# Design review: a helical minibinder against a PUA RNA-binding domain protein

The starting design is a 91-residue, three-helix minibinder that lays its second helix across loops and strands of the target, a PUA RNA-binding domain-containing protein from leotiomyceta.

Target sequence: MPLVDPITNSAAGGDDKNQQWMSKLAGKKIGEVSNETTFAKQDLPEEHRIIEPGSMVTKDFKENRLNIHLNEDGTVSHVNHQ

Starting design: QSLREMLRELARELEEHVAEMERAVNASPSRASDREFIRLAGELYDLEVNVDNLMYLFRKRGLENADPELRRKVRRLLERGREYEERFRAR

Predicted starting complex, target first:
Amino acid sequence: MPLVDPITNSAAGGDDKNQQWMSKLAGKKIGEVSNETTFAKQDLPEEHRIIEPGSMVTKDFKENRLNIHLNEDGTVSHVNHQ
Amino acid sequence: QSLREMLRELARELEEHVAEMERAVNASPSRASDREFIRLAGELYDLEVNVDNLMYLFRKRGLENADPELRRKVRRLLERGREYEERFRAR
């Protein structure tokens, strides 16, 4: 499992942002509305990337992009910013 | 491209990337060299994502024990990149 990048987390706000987003998204699916089991896609930050199991990403660096890693069942596993 | 070929290519890319990280972390500190290292560390995350997802594809095909030396090499390269990140933080 990819770890949160320690360099970006050494800036005091990086780990807090990851934890705030993780508490909003953990265990939910991304969908059309927000409720107990889903989080509305339009409420995500403009810069985000959804990463499914088995998918490949391009090598690029965007410090403020929210990476949303999904489980096989489509629920959010973890997040970080890159 | 076969999963094995993908893993070889990723290992080659990772090796080059970690070598760049080593040079950057050992360079004289400056605003430019710090920015370069931070970019390289962020890109290491993308490479680790691809490693993890490729390993997932191997597992889906029942090949989780295939190519153990190449898998070990990839793990060691990721560890080395993280050691450079720690060295950078300690500067």

Helix 2 follows the target loop from P53 to F61, with binder D46, N50 and N53 hydrogen-bonding to its backbone. Helix 1 reaches target M56 and K59, while helix 3 meets target P6 and I7. All structures and changes in binding described here are computed, not measured. Each design is made from the best one so far, called the parent.

## 1. N50D and Y56D

Binder N50 rests against target M56 and hydrogen-bonds to the backbone of V57. Binder Y56 lies over target P53 and G54 and hydrogen-bonds to E72.

Predicted binding is greatly reduced, and the model cannot place the binder reliably. Aspartate lacks the hydrogen-bond donors of both old side chains, and at position 56 it may also repel target E72. Neither mutation is kept.

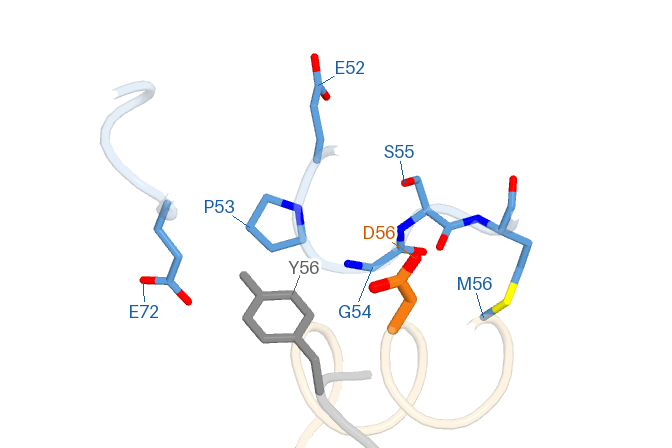
Y56D laid onto the parent's pose, with the old side chain gray, the new one orange, and target E52 to M56 and E72 blue. Dashes in these pictures mark polar contacts in a single prediction; the description keeps to bonds found in a majority of the models.

## 2. F37W, D46P and N53H

Binder F37 grazes target I7. Binder D46 forms a salt bridge with target R49, touches V57 and K59, and bonds to the D60 backbone. Binder N53 bonds to the backbone of target G54 and S55.

The design ranks lower and is dropped. H53 keeps those backbone bonds and adds one to target E52, but W37 finds no steady partner and P46 touches only target K59. The salt bridge from binder E13 to K59 also goes. Proline is a plausible culprit, since it removes polar contacts and can distort a helix.

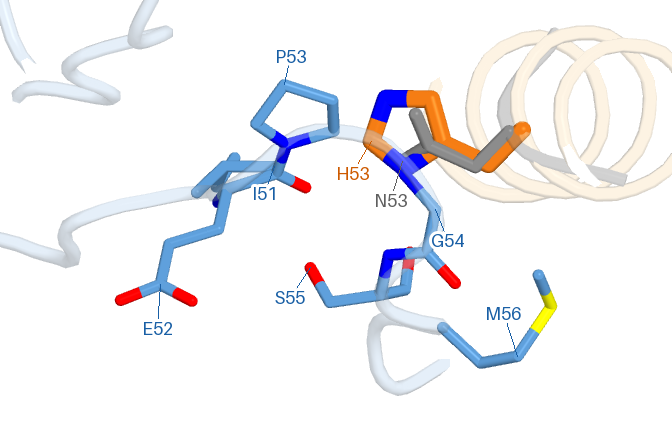
N53H beside target residues I51 to M56.

## 3. I38L and Y56K

Binder I38 leans on target F61, and binder Y56 covers target P53, G54 and E72.

By the model, this design is much less likely to bind, so the parent stays. No dependable pose emerges. Although lysine could pair with target E72, it may be a poor substitute for a flat ring against proline and glycine. The effect of I38L cannot be separated out.

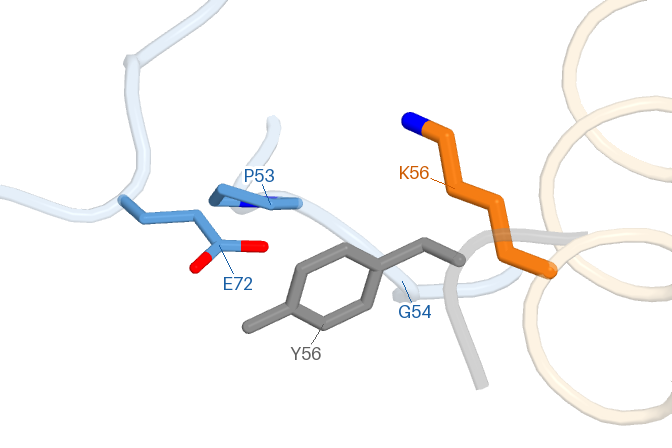
Y56K with target P53, G54 and E72.

## 4. Y45I, D46V and R89M

Binder Y45 touches target P2 and Q82 and hydrogen-bonds to H69 and N80. Binder D46 pairs with target R49, and binder R89 lies against target P6 and I7.

Predicted affinity falls sharply, the pose is uncertain, and the mutations are discarded. Isoleucine and valine cannot make the side-chain hydrogen bonds they replace, and adjacent β-branched residues may also weaken helix 2.

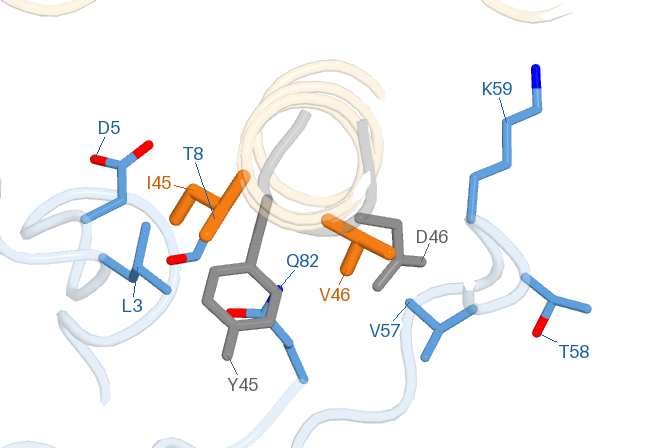
D46V and Y45I among target L3, D5, T8, V57 to K59 and Q82.

## 5. D46E and E85M

Binder D46 bridges to target R49 but sits near the like charge of D60. Binder E85 touches target I7, close to the acidic D5.

The design is predicted to bind far worse and is set aside. With no reliable pose the cause is unclear, but glutamate keeps the negative charge and may be too long for the backbone bond at position 46.

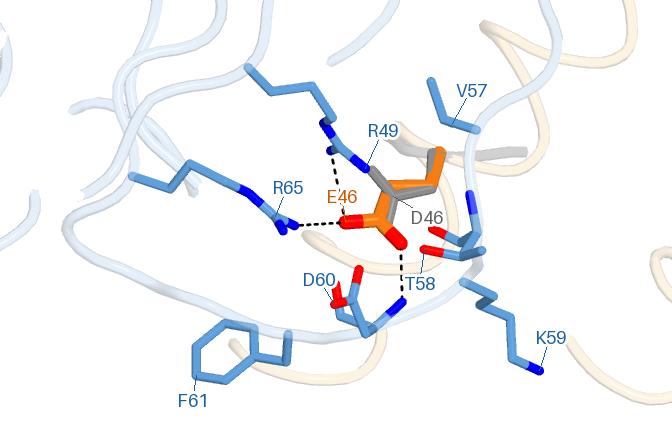
D46E with target R49, V57 to F61 and R65.

## 6. R39Y and N50V

Binder R39 rests on target F61, while binder N50 contacts target M56 and the V57 backbone.

This pair ranks far lower, yields no convincing placement and is not kept. Valine, like aspartate in design 1, lacks the amide of N50, which suggests that its backbone bond matters. Neither design changes that position alone.

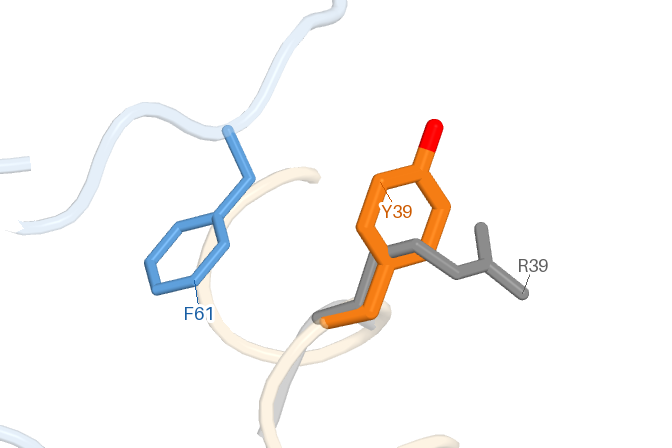
R39Y laid onto the parent's pose beside target F61.

## 7. I38R, R82Y and E85M

Binder I38 contacts target F61, binder R82 has no steady partner, and binder E85 sits by target I7 and D5.

Predicted binding is reduced, and the parent stands. R38 only brushes target I7 and F61, Y82 reaches target M1, and M85 rests on target I7. Binder V49 loses target H69. Looser packing along helix 2 may outweigh the removal of a charge near target D5.

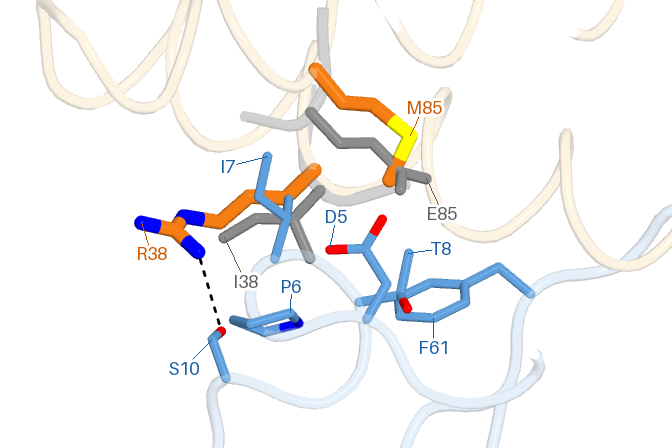
E85M and I38R with target D5 to T8, S10 and F61.

## 8. G42M and D46G

Binder G42 is just within reach of target D5, F61 and Q82. Binder D46 holds target R49 and the D60 backbone.

Predicted affinity falls, so neither mutation carries forward. M42 gains packing against target P6 and F61, but G46 gives up the polar contacts, and binder Y45 loses its bonds to target H69 and N80. The added nonpolar contact apparently does not repay these losses.

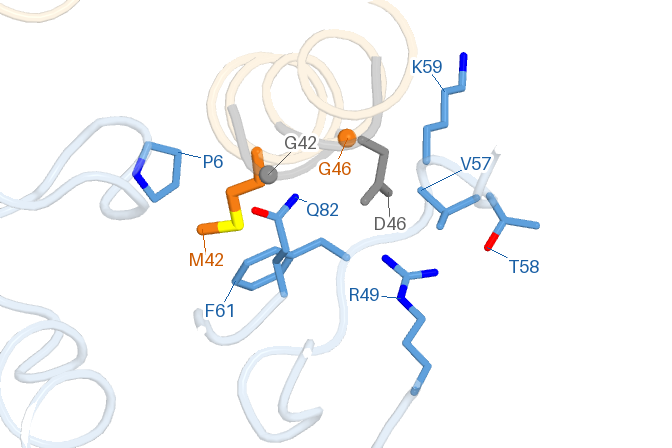
D46G and G42M with target P6, R49, V57 to K59, F61 and Q82.

## 9. R39V and Y56H

Binder R39 touches target F61, and binder Y56 spans target P53, G54 and E72.

The model makes this design less likely to bind, and it is dropped. V39 still meets target F61. H56 retains target P53 and the bond to E72 but loses G54, while binder E85 loses target I7. Position 56 may need the larger ring as well as the hydrogen bond.

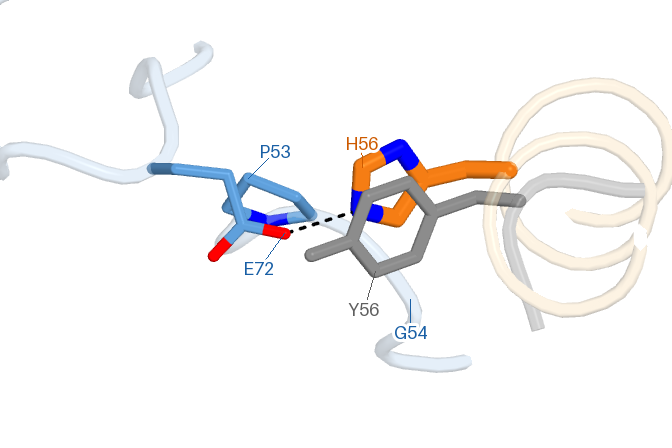
Y56H with target P53, G54 and E72.

## 10. I38R, A66S and E85M

Binder I38 sits against target F61, and binder A66 lies in a loop with no steady target contact. Binder E85 touches target I7 near the like-charged D5.

Predicted binding is improved, and this design becomes the parent. R38 forms a salt bridge with target E63, and M85 keeps target I7 without placing a charge near D5. Binder D46 gains a hydrogen bond to target Q82, while binder Y45 loses one to target N80.

Better charge matching is a likely reason. However, design 7 shares I38R and E85M and lacks the salt bridge, so R82Y may hurt there, or A66S may help here in a way the contacts do not show.

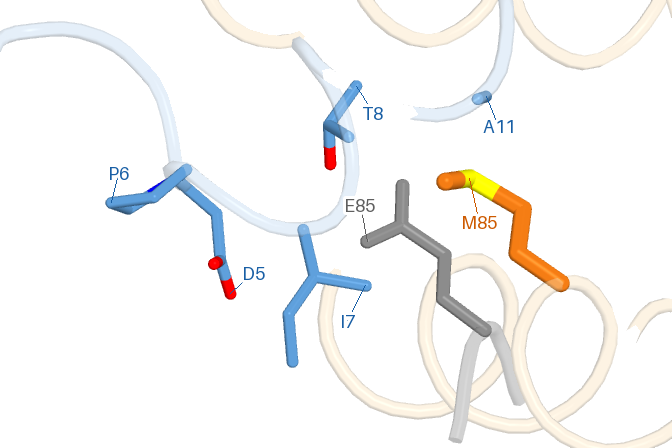
E85M with target D5 to T8 and A11.

## 11. R39N, G42V and K60G

In the new parent, R39 contacts target F61, the G42 backbone bonds to target Q82, and K60 skims target E72.

The design ranks far lower, with no trustworthy pose, and is discarded. Valine may crowd the close approach at position 42, and glycine at 60 may loosen the helix.

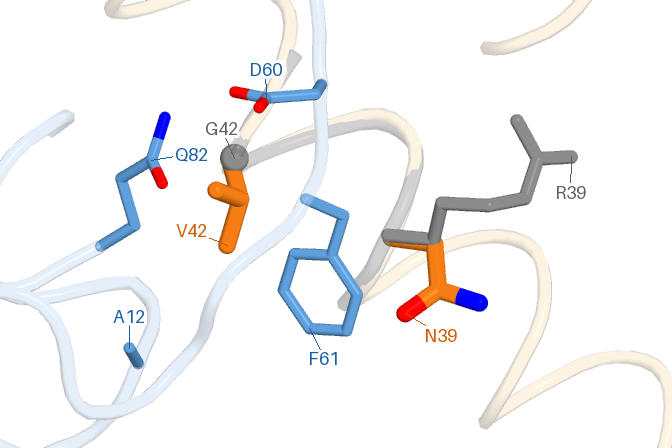
G42V and R39N laid onto the parent's pose with target A12, D60, F61 and Q82.

## 12. R39Y and A41V

Binder R39 lies on target F61, and binder A41 makes glancing contact with target T8.

Predicted affinity drops steeply, leaving the parent in place. Y39 keeps target F61, and V41 grazes target I7. Binder Y45 regains its bond to target N80, but binder D46 loses its bond to target Q82 and binder V49 parts from target I51. The bulkier residues may seat helix 2 less well.

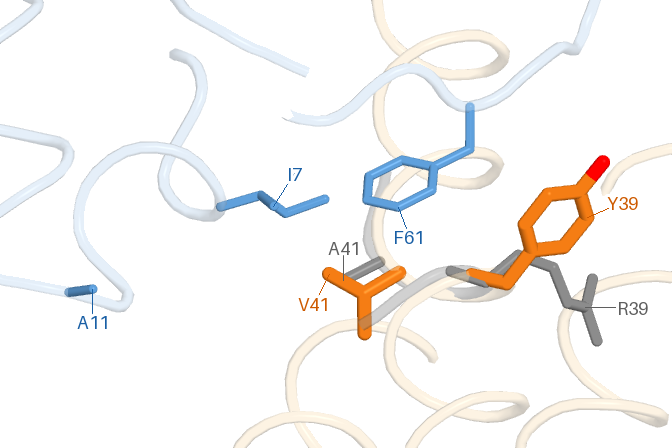
A41V and R39Y with target I7, A11 and F61.

## 13. N53K and R89D

Binder N53 bonds to the backbone of target G54 and S55. Binder R89 lightly touches target I7 and S10.

The result is much less likely to bind, by the model, and is not kept. Its pose is unresolved. Lysine probably cannot reproduce the short amide's backbone bonds, and D89 may add repulsion near target D5.

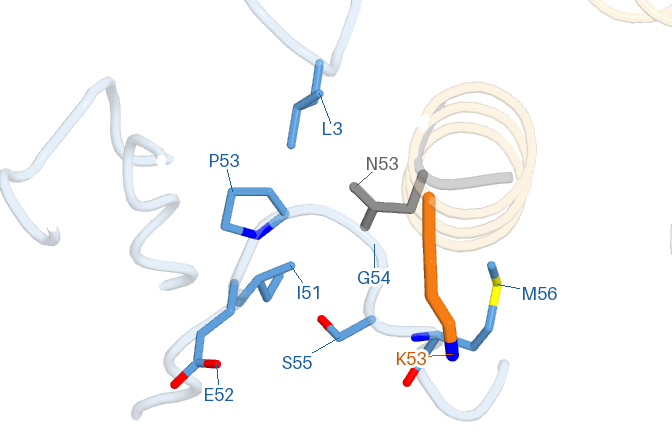
N53K laid onto the parent's pose with target L3 and I51 to M56.

## 14. R38L, L57W and R89Q

Binder R38 pairs with target E63, binder L57 rests on target G54, and binder R89 brushes target I7 and S10.

This design is predicted to bind much worse, and the parent remains. L38 and Q89 both contact target I7, and W57 bonds to the target G54 backbone. The salt bridge is gone, however, and binder M6, V49 and M85 lose target M56, I51 and I7, respectively. Tryptophan's bulk may disturb the wider fit.

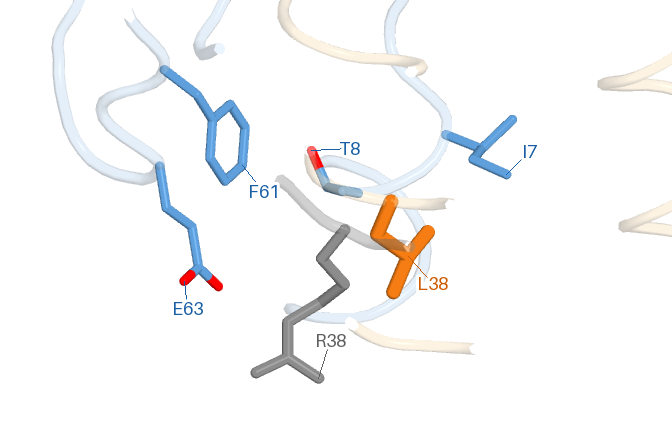
R38L with target I7, T8, F61 and E63.

## 15. E48T, N50D and R89E

Binder E48 sits near the like charge of target D5. Binder N50 bonds to the target V57 backbone, and binder R89 skims target I7 and S10.

Predicted binding is sharply reduced, no reliable pose appears, and the mutations are dropped. Any relief from removing E48 is probably outweighed by the new acids. As in designs 1 and 6, loss of the N50 amide is a suspect.

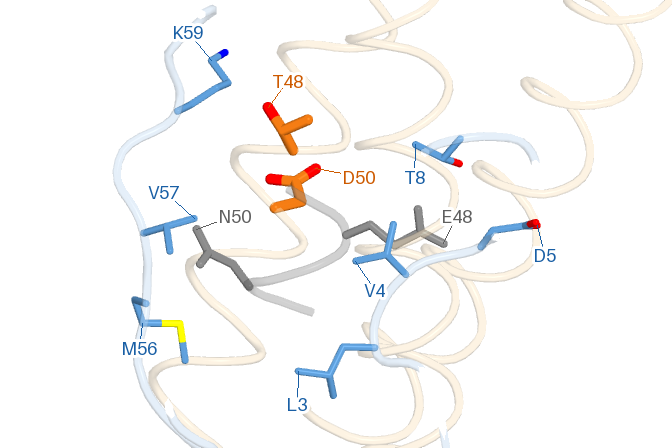
E48T and N50D laid onto the parent's pose with target L3 to D5, T8, M56, V57 and K59.

## 16. R38F and D46N

Binder R38 bridges to target E63. Binder D46 bridges to target R49 and bonds to Q82 and the D60 backbone, close to D60's negative charge.

Predicted affinity rises greatly, and both mutations are kept. N46 hydrogen-bonds to target R49, Q82 and the backbone of K59 and D60, while F38 settles against target L3 and P6. The pose shifts: binder A41 and Y45 meet target P6, and binder H17 bonds to target K59. Binder R39 leaves target F61, and Y45 leaves target H69 and N80.

Asparagine plausibly preserves aspartate's size and polar reach while removing the repulsion, which proline, valine, glutamate and glycine cannot do. The new aromatic packing may matter as much, since the mutations are tested only together.

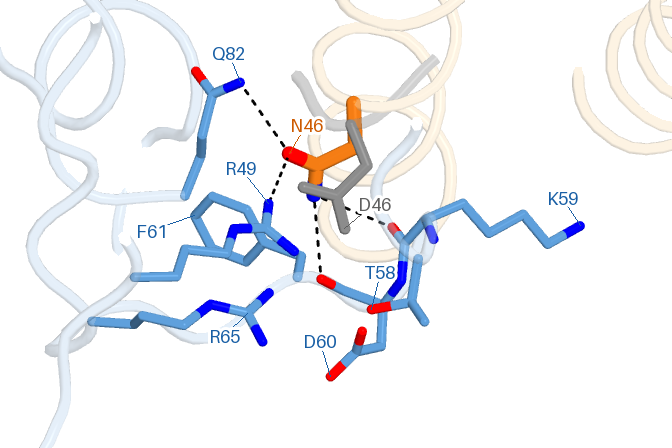
D46N with target R49, T58 to F61, R65 and Q82.

## The best design

Design 16 ranks highest, far above the start, and carries I38F, D46N, A66S and E85M.

Final sequence: QSLREMLRELARELEEHVAEMERAVNASPSRASDREFFRLAGELYNLEVNVDNLMYLFRKRGLENSDPELRRKVRRLLERGREYMERFRAR

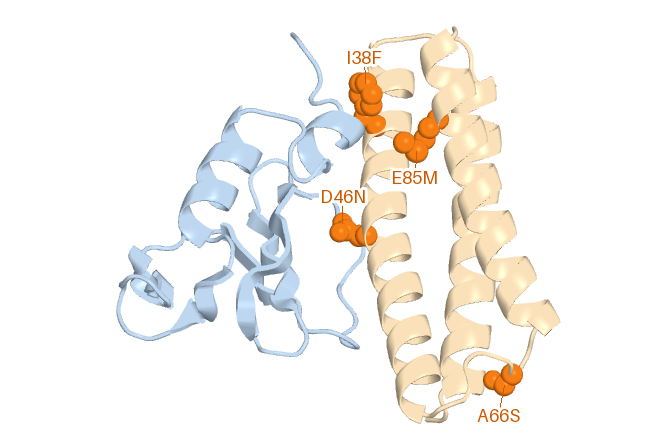
The final complex, with the target pale blue, the binder pale orange and side chains that differ from the start as orange spheres.

## What this target wants

The predictions favor a helix that presents short amides to the backbone of the target loop from G54 to D60. Binder N46, N50 and N53 fill this role, and a neutral residue appears to suit position 46, between target R49 and D60. Binder Y56 supplies a ring over target P53 and G54 and a hydrogen bond to E72. Nonpolar surfaces from binder F38, A41, Y45 and M85 cover target L3, P6 and I7.

The predictions disfavor designs that replace N50, N53 or Y56, put a nonpolar or longer side chain at 46, enlarge 41, 42 or 57, or make 89 acidic. Every design that replaces binder R39 also ranks lower. Because all mutations come in combinations, each of these preferences remains an inference.